# Side-chain requirements for a nanobody against a Burkholderiaceae transcriptional regulator

A surface that mixes charged and nonpolar side chains poses a chemical problem: a binder must cover the nonpolar groups without stripping water from charges that it cannot pair. The site examined here, on a transcriptional regulator from Burkholderiaceae, was of this kind, with glutamate and arginine lying among methionine, valine and phenylalanine.

Target sequence, possibly one domain of the protein: MDKLIAYLNSLTKDQRTEFAARCGTSEGYMRKARSTNQRFRCELCVRIEMVSDGAVTRPDLRDDWADVWPELAANRKSNGGATGGSNKGAKMSRACSREAA

Starting nanobody sequence: EVQLLESGGGEVQPGGSLRLSCAASGFTDPPLKISWYRQAPGKQREWVSTIDFLGRTEYAESVKGRFTISRDNAKNTLYLQMSSLRAEDTAVYYCATEALVFSGGYYRLVDYWGQGTLVTVKP

Backbone model:
């Protein structure tokens, strides 16, 4: 099962609403995008990883993650998604800017 | 400016209870997690308890069953209800957050810390 869908299914209805709001999206959007294989924008992937405290990671959300976040690929030796407080940040700026074009 | 202000510390006898408060202000978005830590004299700071934005709680084994973390979302205030206090609970207790901040084109998890409140359990 898709990791994001499994994560959402582990939450109560109110928790799903709060999680989606903190990510800047909706539960409905997330479920529809996964079911239709629509790729999340890189900014949303970063938000999902950080708001879920690493339960759902950027590699779980996009198969092209190594191209989008080359710094993450360089450090994947241990844990790409990292625990809460995931080295205190996740870059999104340069790679995300290229994707927006 | 983000600020965390702890209160409620004091002296108490063994077996007694105290309730600590942590007032949070200056956040543009509510923190993802708020935690209590403590540091006894001469010891390393240790994690005590965490509550996240979903209301899920976790506790260190040393306090499980005796301490309860909670929050009042309307007041942006975190609480630690401490009961069955022991001499080894004597420490400065700190409130700390993990907040998601967008700055300089990056998302970062930023830790903010309060100044601490002293809890003394008299032998």
């Amino acid at each position: 099962m898709d990791k994001l869908i499994a994560y959402l299914n582990s939450l109560t209805k109110d928790q799903r609403t709060e999680f989606a709001a903190r990510c800047g999206t909706s539960e409905g959007y997330m479920r529809k995008a996964r079911s239709t294989n629509q790729r999340f924008r890189c900014e949303l992937c970063v938000r999902i990883e950080m708001v879920s405290d690493g339960a759902v990671t950027r590699p779980d959300l996009r198969d092209d993650w190594a191209d989008v976040w080359p710094e993450l690929a360089a450090n994947r030796k241990s844990n790409g998604g990292a625990t809460g407080g995931s080295n205190k940040g996740a870059k999104m700026s340069r790679a995300c800017s290229r994707e927006a074009a | 400016e983000v600020q965390l202000l702890e209160s409620g510390g004091g002296e108490v006898q063994p077996g007694g209870s105290l309730r600590l408060s942590c007032a949070a202000s200056g956040f543009t978005d509510p923190p993802l997690k708020i935690s209590w830590y403590r540091q006894a004299p001469g010891k390393q700071r240790e994690w005590v308890s965490t509550i996240d934005f979903l209301g899920r709680t976790e506790y260190a084994e040393s306090v499980k069953g005796r301490f309860t973390i909670s929050r009042d979302n309307a007041k942006n205030t975190l609480y630690l209800q401490m009961s069955s206090l022991r001499a080894e609970d004597t420490a400065v207790y700190y409130c700390a957050t993990e907040a998601l901040v967008f700055s300089g084109g990056y998302y970062r998890l930023v830790d903010y810390w309060g100044q601490g409140t002293l809890v003394t359990v008299k032998p």

All structures and binding outcomes described here were computed rather than measured. Residues were numbered sequentially along each chain, without an antibody numbering scheme.

In the starting model, the binder's CDR1 and CDR2 loops lay around target Q15, R22 and V51, while CDR3 reached target R47, M50 and K91. Each trial made one replacement in the binder and was compared with the parent sequence, meaning the best design up to that point.

## 1. E98D in CDR3

With E98D engineered into the binder, the target was predicted to find it a looser partner, and the parent sequence was kept. Binder E98 had made no persistent contact with the target, and the variant could not be placed reliably. Aspartate preserves the charge on a side chain one carbon shorter, but the contacts did not explain why this mattered.

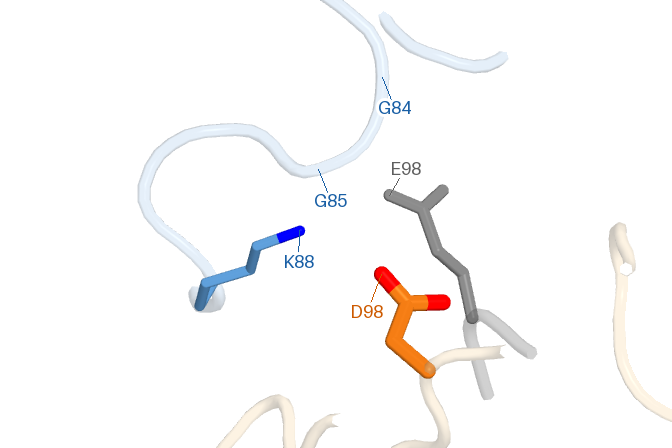
E98D overlaid on the parent pose near target G84, G85 and K88, with the old side chain gray, the new one orange and target residues blue. Here and below, any dashes link polar atoms that lie close in one sampled model; some don't hold up in repeat predictions, and the text doesn't count them.

## 2. F53Y in CDR2

Given F53Y, binding was expected to be greatly diminished, and the replacement was dropped. Binder F53 had rested against target E18, F19, R22 and V51, whereas the tyrosine variant had no dependable modelled position. Tyrosine adds only a hydroxyl, so this patch probably suited a closely fitted nonpolar ring, with little room or hydrogen-bonding support for an extra polar group.

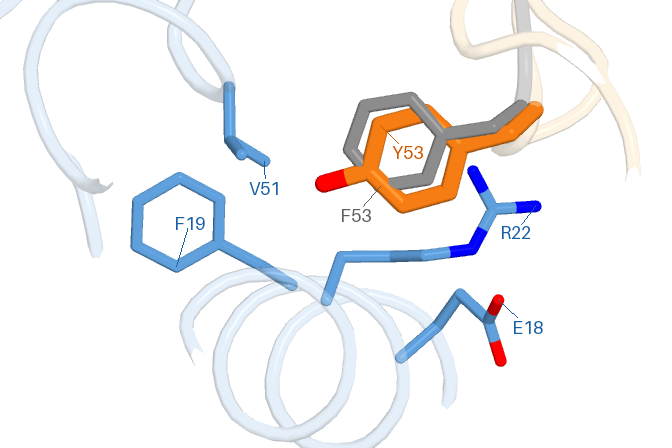
F53Y overlaid on the parent pose, with target E18, F19, R22 and V51.

## 3. R56T in CDR2

Modelling suggested that R56T, relative to the parent sequence, loosened binding sharply, so arginine stayed. Binder R56 had only grazed target Y7, L11 and Q15, yet the variant yielded no trustworthy complex. Such light contacts did not account for the size of the loss. Removing the charge, or introducing a short branched side chain into the loop, may have contributed.

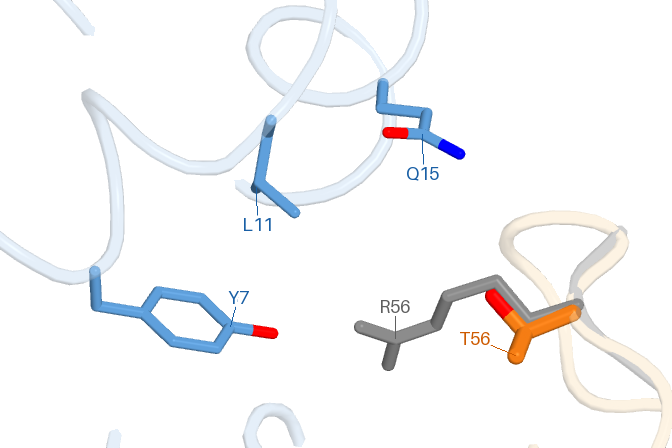
R56T overlaid on the parent pose, with target Y7, L11 and Q15.

## 4. K33R in CDR1

The model suggested that K33R left affinity far lower than before, and it was not adopted. Binder K33 had formed a salt bridge with target D53; with arginine, the binder's placement became uncertain. Positive charge alone was apparently insufficient, perhaps because the longer side chain and broad guanidinium group did not fit where lysine had.

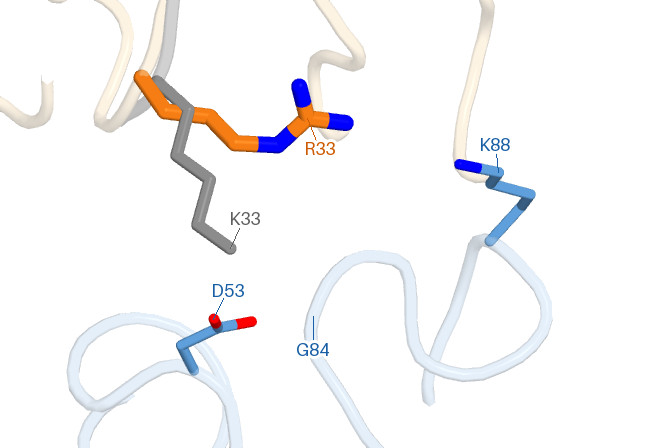
K33R overlaid on the parent pose, with target D53, G84 and K88.

## 5. Y106W in CDR3

With Y106W built in, the binder was predicted to be a much tighter partner, and this variant became the parent sequence. Binder Y106 had leaned on target K91. In a shifted pose, W106 lay along target M92, S93 and R94. New backbone-to-backbone hydrogen bonds joined binder G105 to target A95 and binder Y107 to target S93. Binder Y107 also gained contact with target M50 but lost a hydrogen bond to target E43, while binder L109 parted from target M50.

The larger indole probably covered this extended target segment better and helped the two backbones to pair, outweighing the losses.

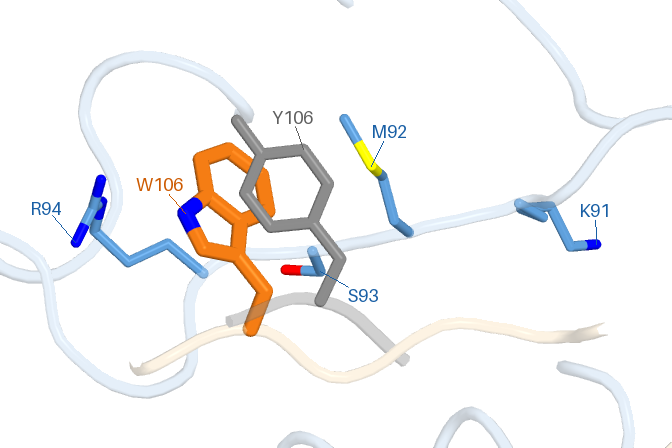
Y106W beside target K91, M92, S93 and R94.

## 6. P31I in CDR1

Given P31I, the model anticipated improved binding, and the replacement was carried forward alongside Y106W. Binder P31 had scarcely reached target R22, whereas I31 hydrogen-bonded to it through the backbone, taking over that role from binder P30. Binder L32 gained contact with target R22, and binder L109 regained target M50. Because the new bond used the main chain, the benefit may have come from releasing proline's constraint on the loop more than from the isoleucine side chain.

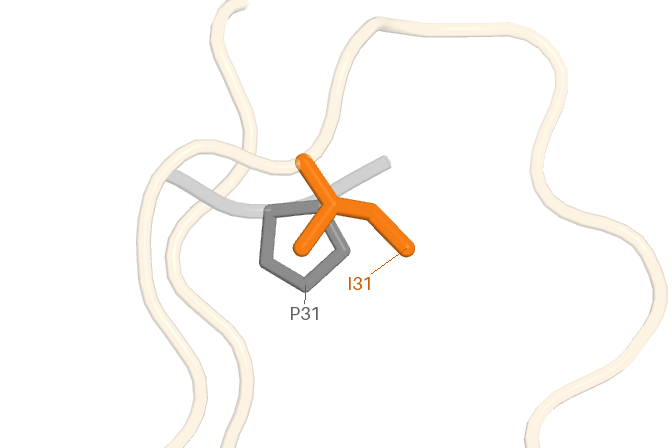
P31I, with no target residue near enough to be drawn.

## 7. L109Y in CDR3

The modelled complex suggested that L109Y greatly loosened binding, and the parent sequence stood. Binder L109 had contacted target M50 and K91 and paired with the latter's backbone. Tyrosine preserved these interactions and added a hydrogen bond to the backbone of target M50, while binder E98 gained a salt bridge to target K88. However, binder L32 lost target R22, and binder Y107 no longer lay against target E43. The added polar interactions apparently could not repay the disturbance caused by a larger ring.

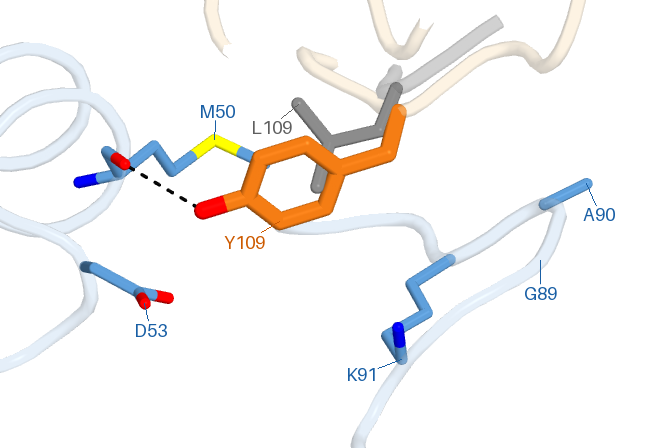
L109Y beside target M50, D53, G89, A90 and K91.

## 8. L54N in CDR2

The model indicated that L54N left affinity much lower, so leucine was retained. Binder L54 had nestled against target L11 and Q15, with a backbone hydrogen bond to the latter. No reliable arrangement emerged for the variant. Asparagine is close to leucine in size, which suggested that its polar amide was a poor substitute for hydrocarbon beside target L11.

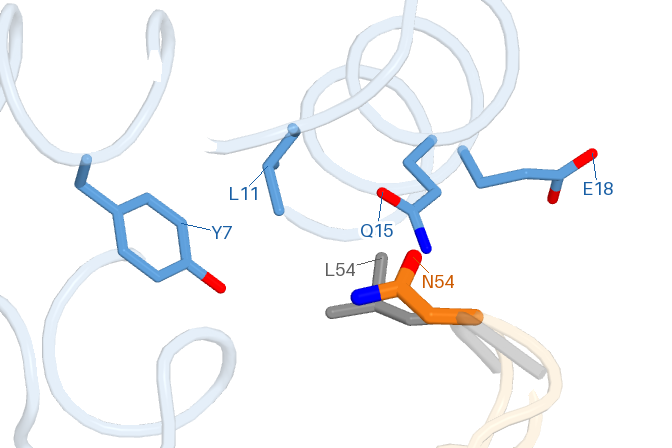
L54N overlaid on the parent pose, with target Y7, L11, Q15 and E18.

## 9. G105P in CDR3

Once G105P was introduced, the target was predicted to find the binder a far looser partner, and glycine was kept. The backbone hydrogen bond to target A95 survived, but contacts changed elsewhere. Binder Y107 lost its packing against target E43 and R47 as binder F102 moved onto target E43 and V46, and binder L32 exchanged target R22 for M50. Proline restricts backbone angles that glycine allows, and probably forced a less favorable shape on CDR3.

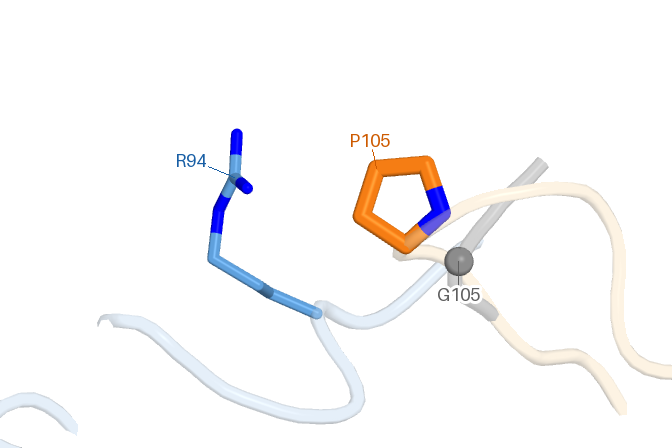
G105P beside target R94.

## 10. Y107F in CDR3

Given Y107F, binding was expected to be essentially unaltered, and the parent sequence kept its tyrosine. Both rings lay against target E43, V46, R47, M50 and A95, and both residues paired with the backbone of target S93. Only the hydrogen bond to the backbone of target E43 disappeared. The hydroxyl therefore seemed to contribute little overall, as can happen when an interface bond merely replaces one made with water.

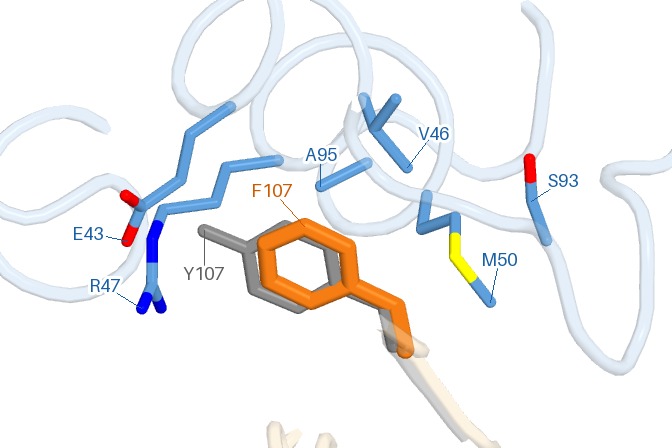
Y107F among target E43, V46, R47, M50, S93 and A95.

## 11. L100Y in CDR3

The modelled complex suggested that L100Y loosened binding substantially relative to the parent sequence, which was retained. Binder L100 had touched target R47 and M50, but tyrosine kept only the methionine. Binder Y107 also lost its packing against target E43, R47 and M50, while binder F102 settled against target E43, V46 and R47. The bulkier residue probably crowded the loop and displaced Y107, for which F102 appeared an inadequate substitute.

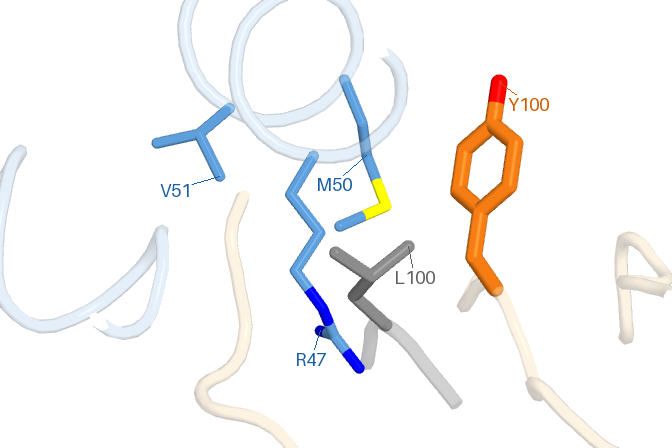
L100Y beside target R47, M50 and V51.

## 12. P30Y in CDR1

The model suggested that P30Y left affinity lower than before, and it was set aside. Binder P30 had sat against target R22, whereas tyrosine only brushed it despite its greater size. Proline's compact ring may have supplied a closer fit or a useful bend in the loop. Adjacent prolines thus needed separate assessment, since replacing binder P31 had been favorable.

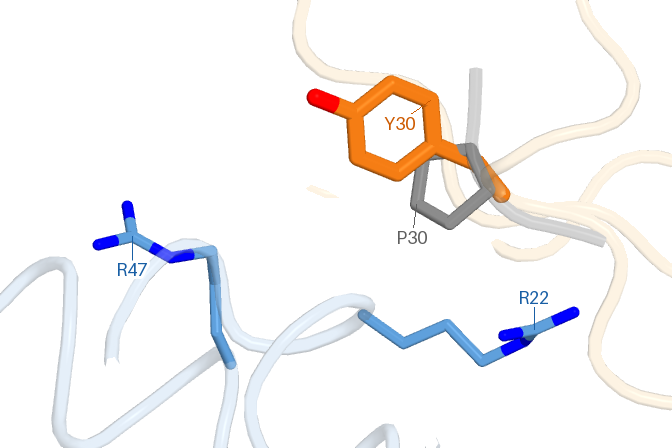
P30Y beside target R22 and R47.

## 13. Y107V in CDR3

With Y107V in place, the binder was predicted to be a looser partner, and the parent sequence was unchanged. Valine retained target V46 and M50 and the backbone bond to target S93, but gave up tyrosine's contacts with target E43, R47 and A95. Binder F102 picked up target E43. A small nonpolar side chain apparently did part of the ring's work but lacked the reach to span the patch.

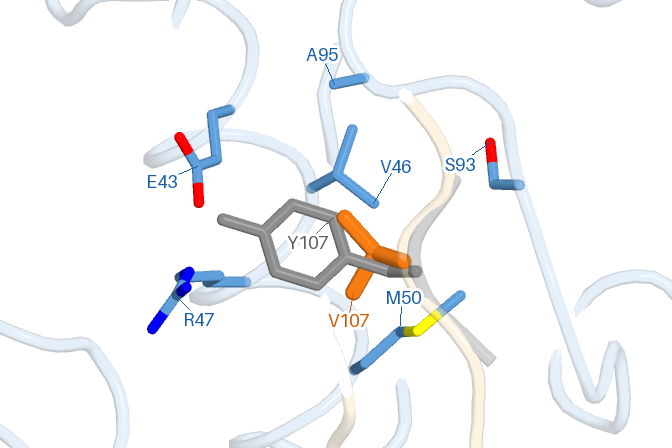
Y107V among target E43, V46, R47, M50, S93 and A95.

## 14. F53D in CDR2

Given F53D, the model anticipated severely diminished binding, so phenylalanine remained. The replacement removed the ring that had covered target E18, F19, R22 and V51, and the variant could not be positioned with confidence. Aspartate is small and costly to dehydrate, and target E18 may have repelled it. Together with F53Y, this pointed to a need for nonpolar surface, even with the positive target R22 nearby.

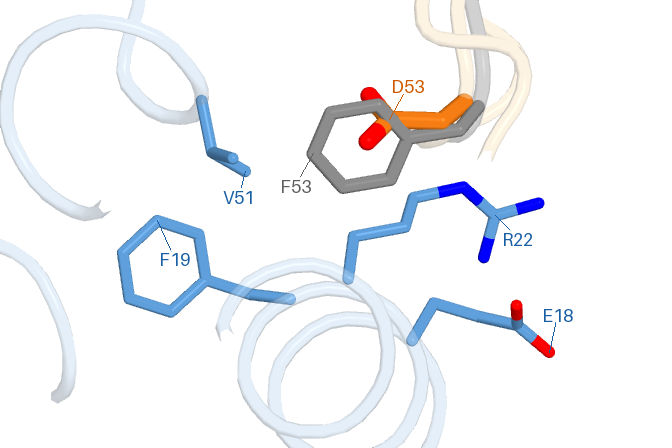
F53D overlaid on the parent pose, with target E18, F19, R22 and V51.

## 15. L32E in CDR1

The modelled complex indicated that L32E greatly weakened binding, and the replacement was discarded. Binder L32 had contacted target R22 and V51; glutamate kept the valine but formed no salt bridge with the arginine. Elsewhere, binder D29 paired with target R47 and binder F102 met target E43 and V46. Binder Y107 lost its packing against target E43 and R47, and binder L109 its backbone bond to target K91. An unpaired charge beside valine plausibly unsettled the wider interface.

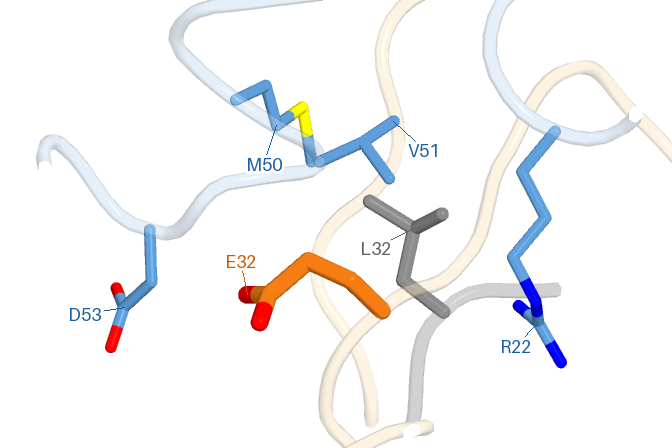
L32E beside target R22, M50, V51 and D53.

## 16. Y107K in CDR3

The model suggested that Y107K left affinity far below that of the parent sequence, which was kept. Where tyrosine had spanned the patch around target V46, lysine only skimmed target M50, and the pose shifted. Binder W106 lost target M92 and gained R47, binder G105 lost its bond to target A95, and binder L32 lost target R22. Read with the phenylalanine and valine variants, this implied that broad nonpolar coverage anchored CDR3 in a way that a flexible, charged chain could not.

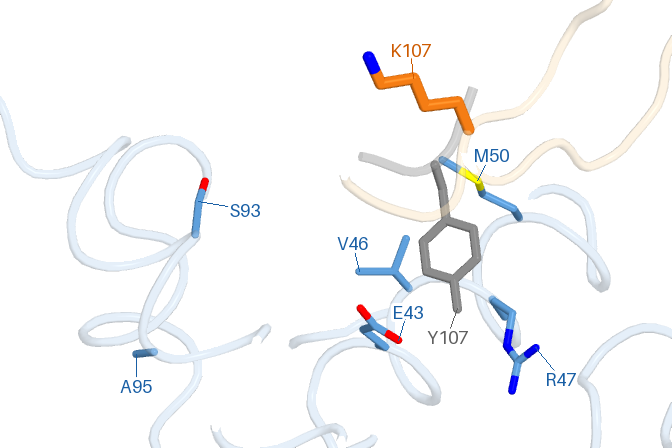
Y107K with target E43, V46, R47, M50, S93 and A95.

## 17. F53P in CDR2

With F53P engineered in, the target was predicted to find the binder a much looser partner, and the replacement was rejected. No credible complex emerged to show what became of the contacts with target E18, F19, R22 and V51. Proline is largely nonpolar, but it lacks the phenyl ring's reach and constrains the backbone. The replacements at this position together suggested that shape mattered as well as polarity.

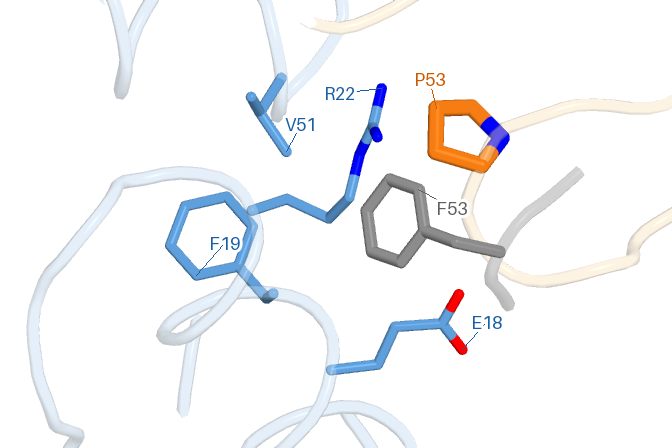
F53P overlaid on the parent pose, with target E18, F19, R22 and V51.

## The resulting design and the target's preferences

The best design carried Y106W and P31I. It was predicted to bind far better than the starting nanobody, and its interface was modelled with confidence.

Final sequence: EVQLLESGGGEVQPGGSLRLSCAASGFTDPILKISWYRQAPGKQREWVSTIDFLGRTEYAESVKGRFTISRDNAKNTLYLQMSSLRAEDTAVYYCATEALVFSGGWYRLVDYWGQGTLVTVKP

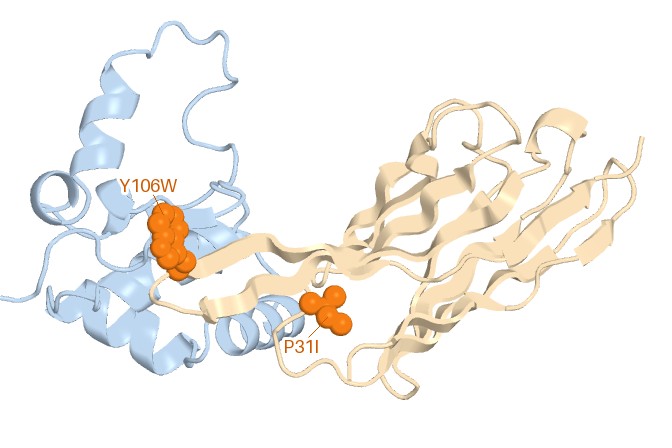
The whole final complex, with the target pale blue, the binder pale orange and the side chains changed by P31I and Y106W as orange spheres.

In CDR3, the predictions favored tryptophan at 106 along target M92 to R94, and an aromatic ring at 107 across target E43, V46, R47 and M50, where tyrosine and phenylalanine served about equally. Glycine was preferred to proline at binder 105, and leucine to tyrosine at binder 100 and 109, both beside target M50. The backbones of binder 105, 107 and 109 paired with target A95, S93 and K91, respectively.

In CDR1 and CDR2, the predictions favored an unsubstituted phenyl ring at 53 against target F19 and V51, leucine at 54 beside target L11, and binder P30, I31 and L32 around target R22. They also favored keeping binder K33, R56 and E98, although these were tested only in the starting design and were not among the final model's steady contacts.

The changes to avoid, according to the predictions, were charged or polar groups at the nonpolar contacts, extra bulk beside target M50, and proline at binder 53 or 105. Despite its many charges, this site was predicted to reward chiefly well-fitted nonpolar side chains, supported by backbone hydrogen bonds.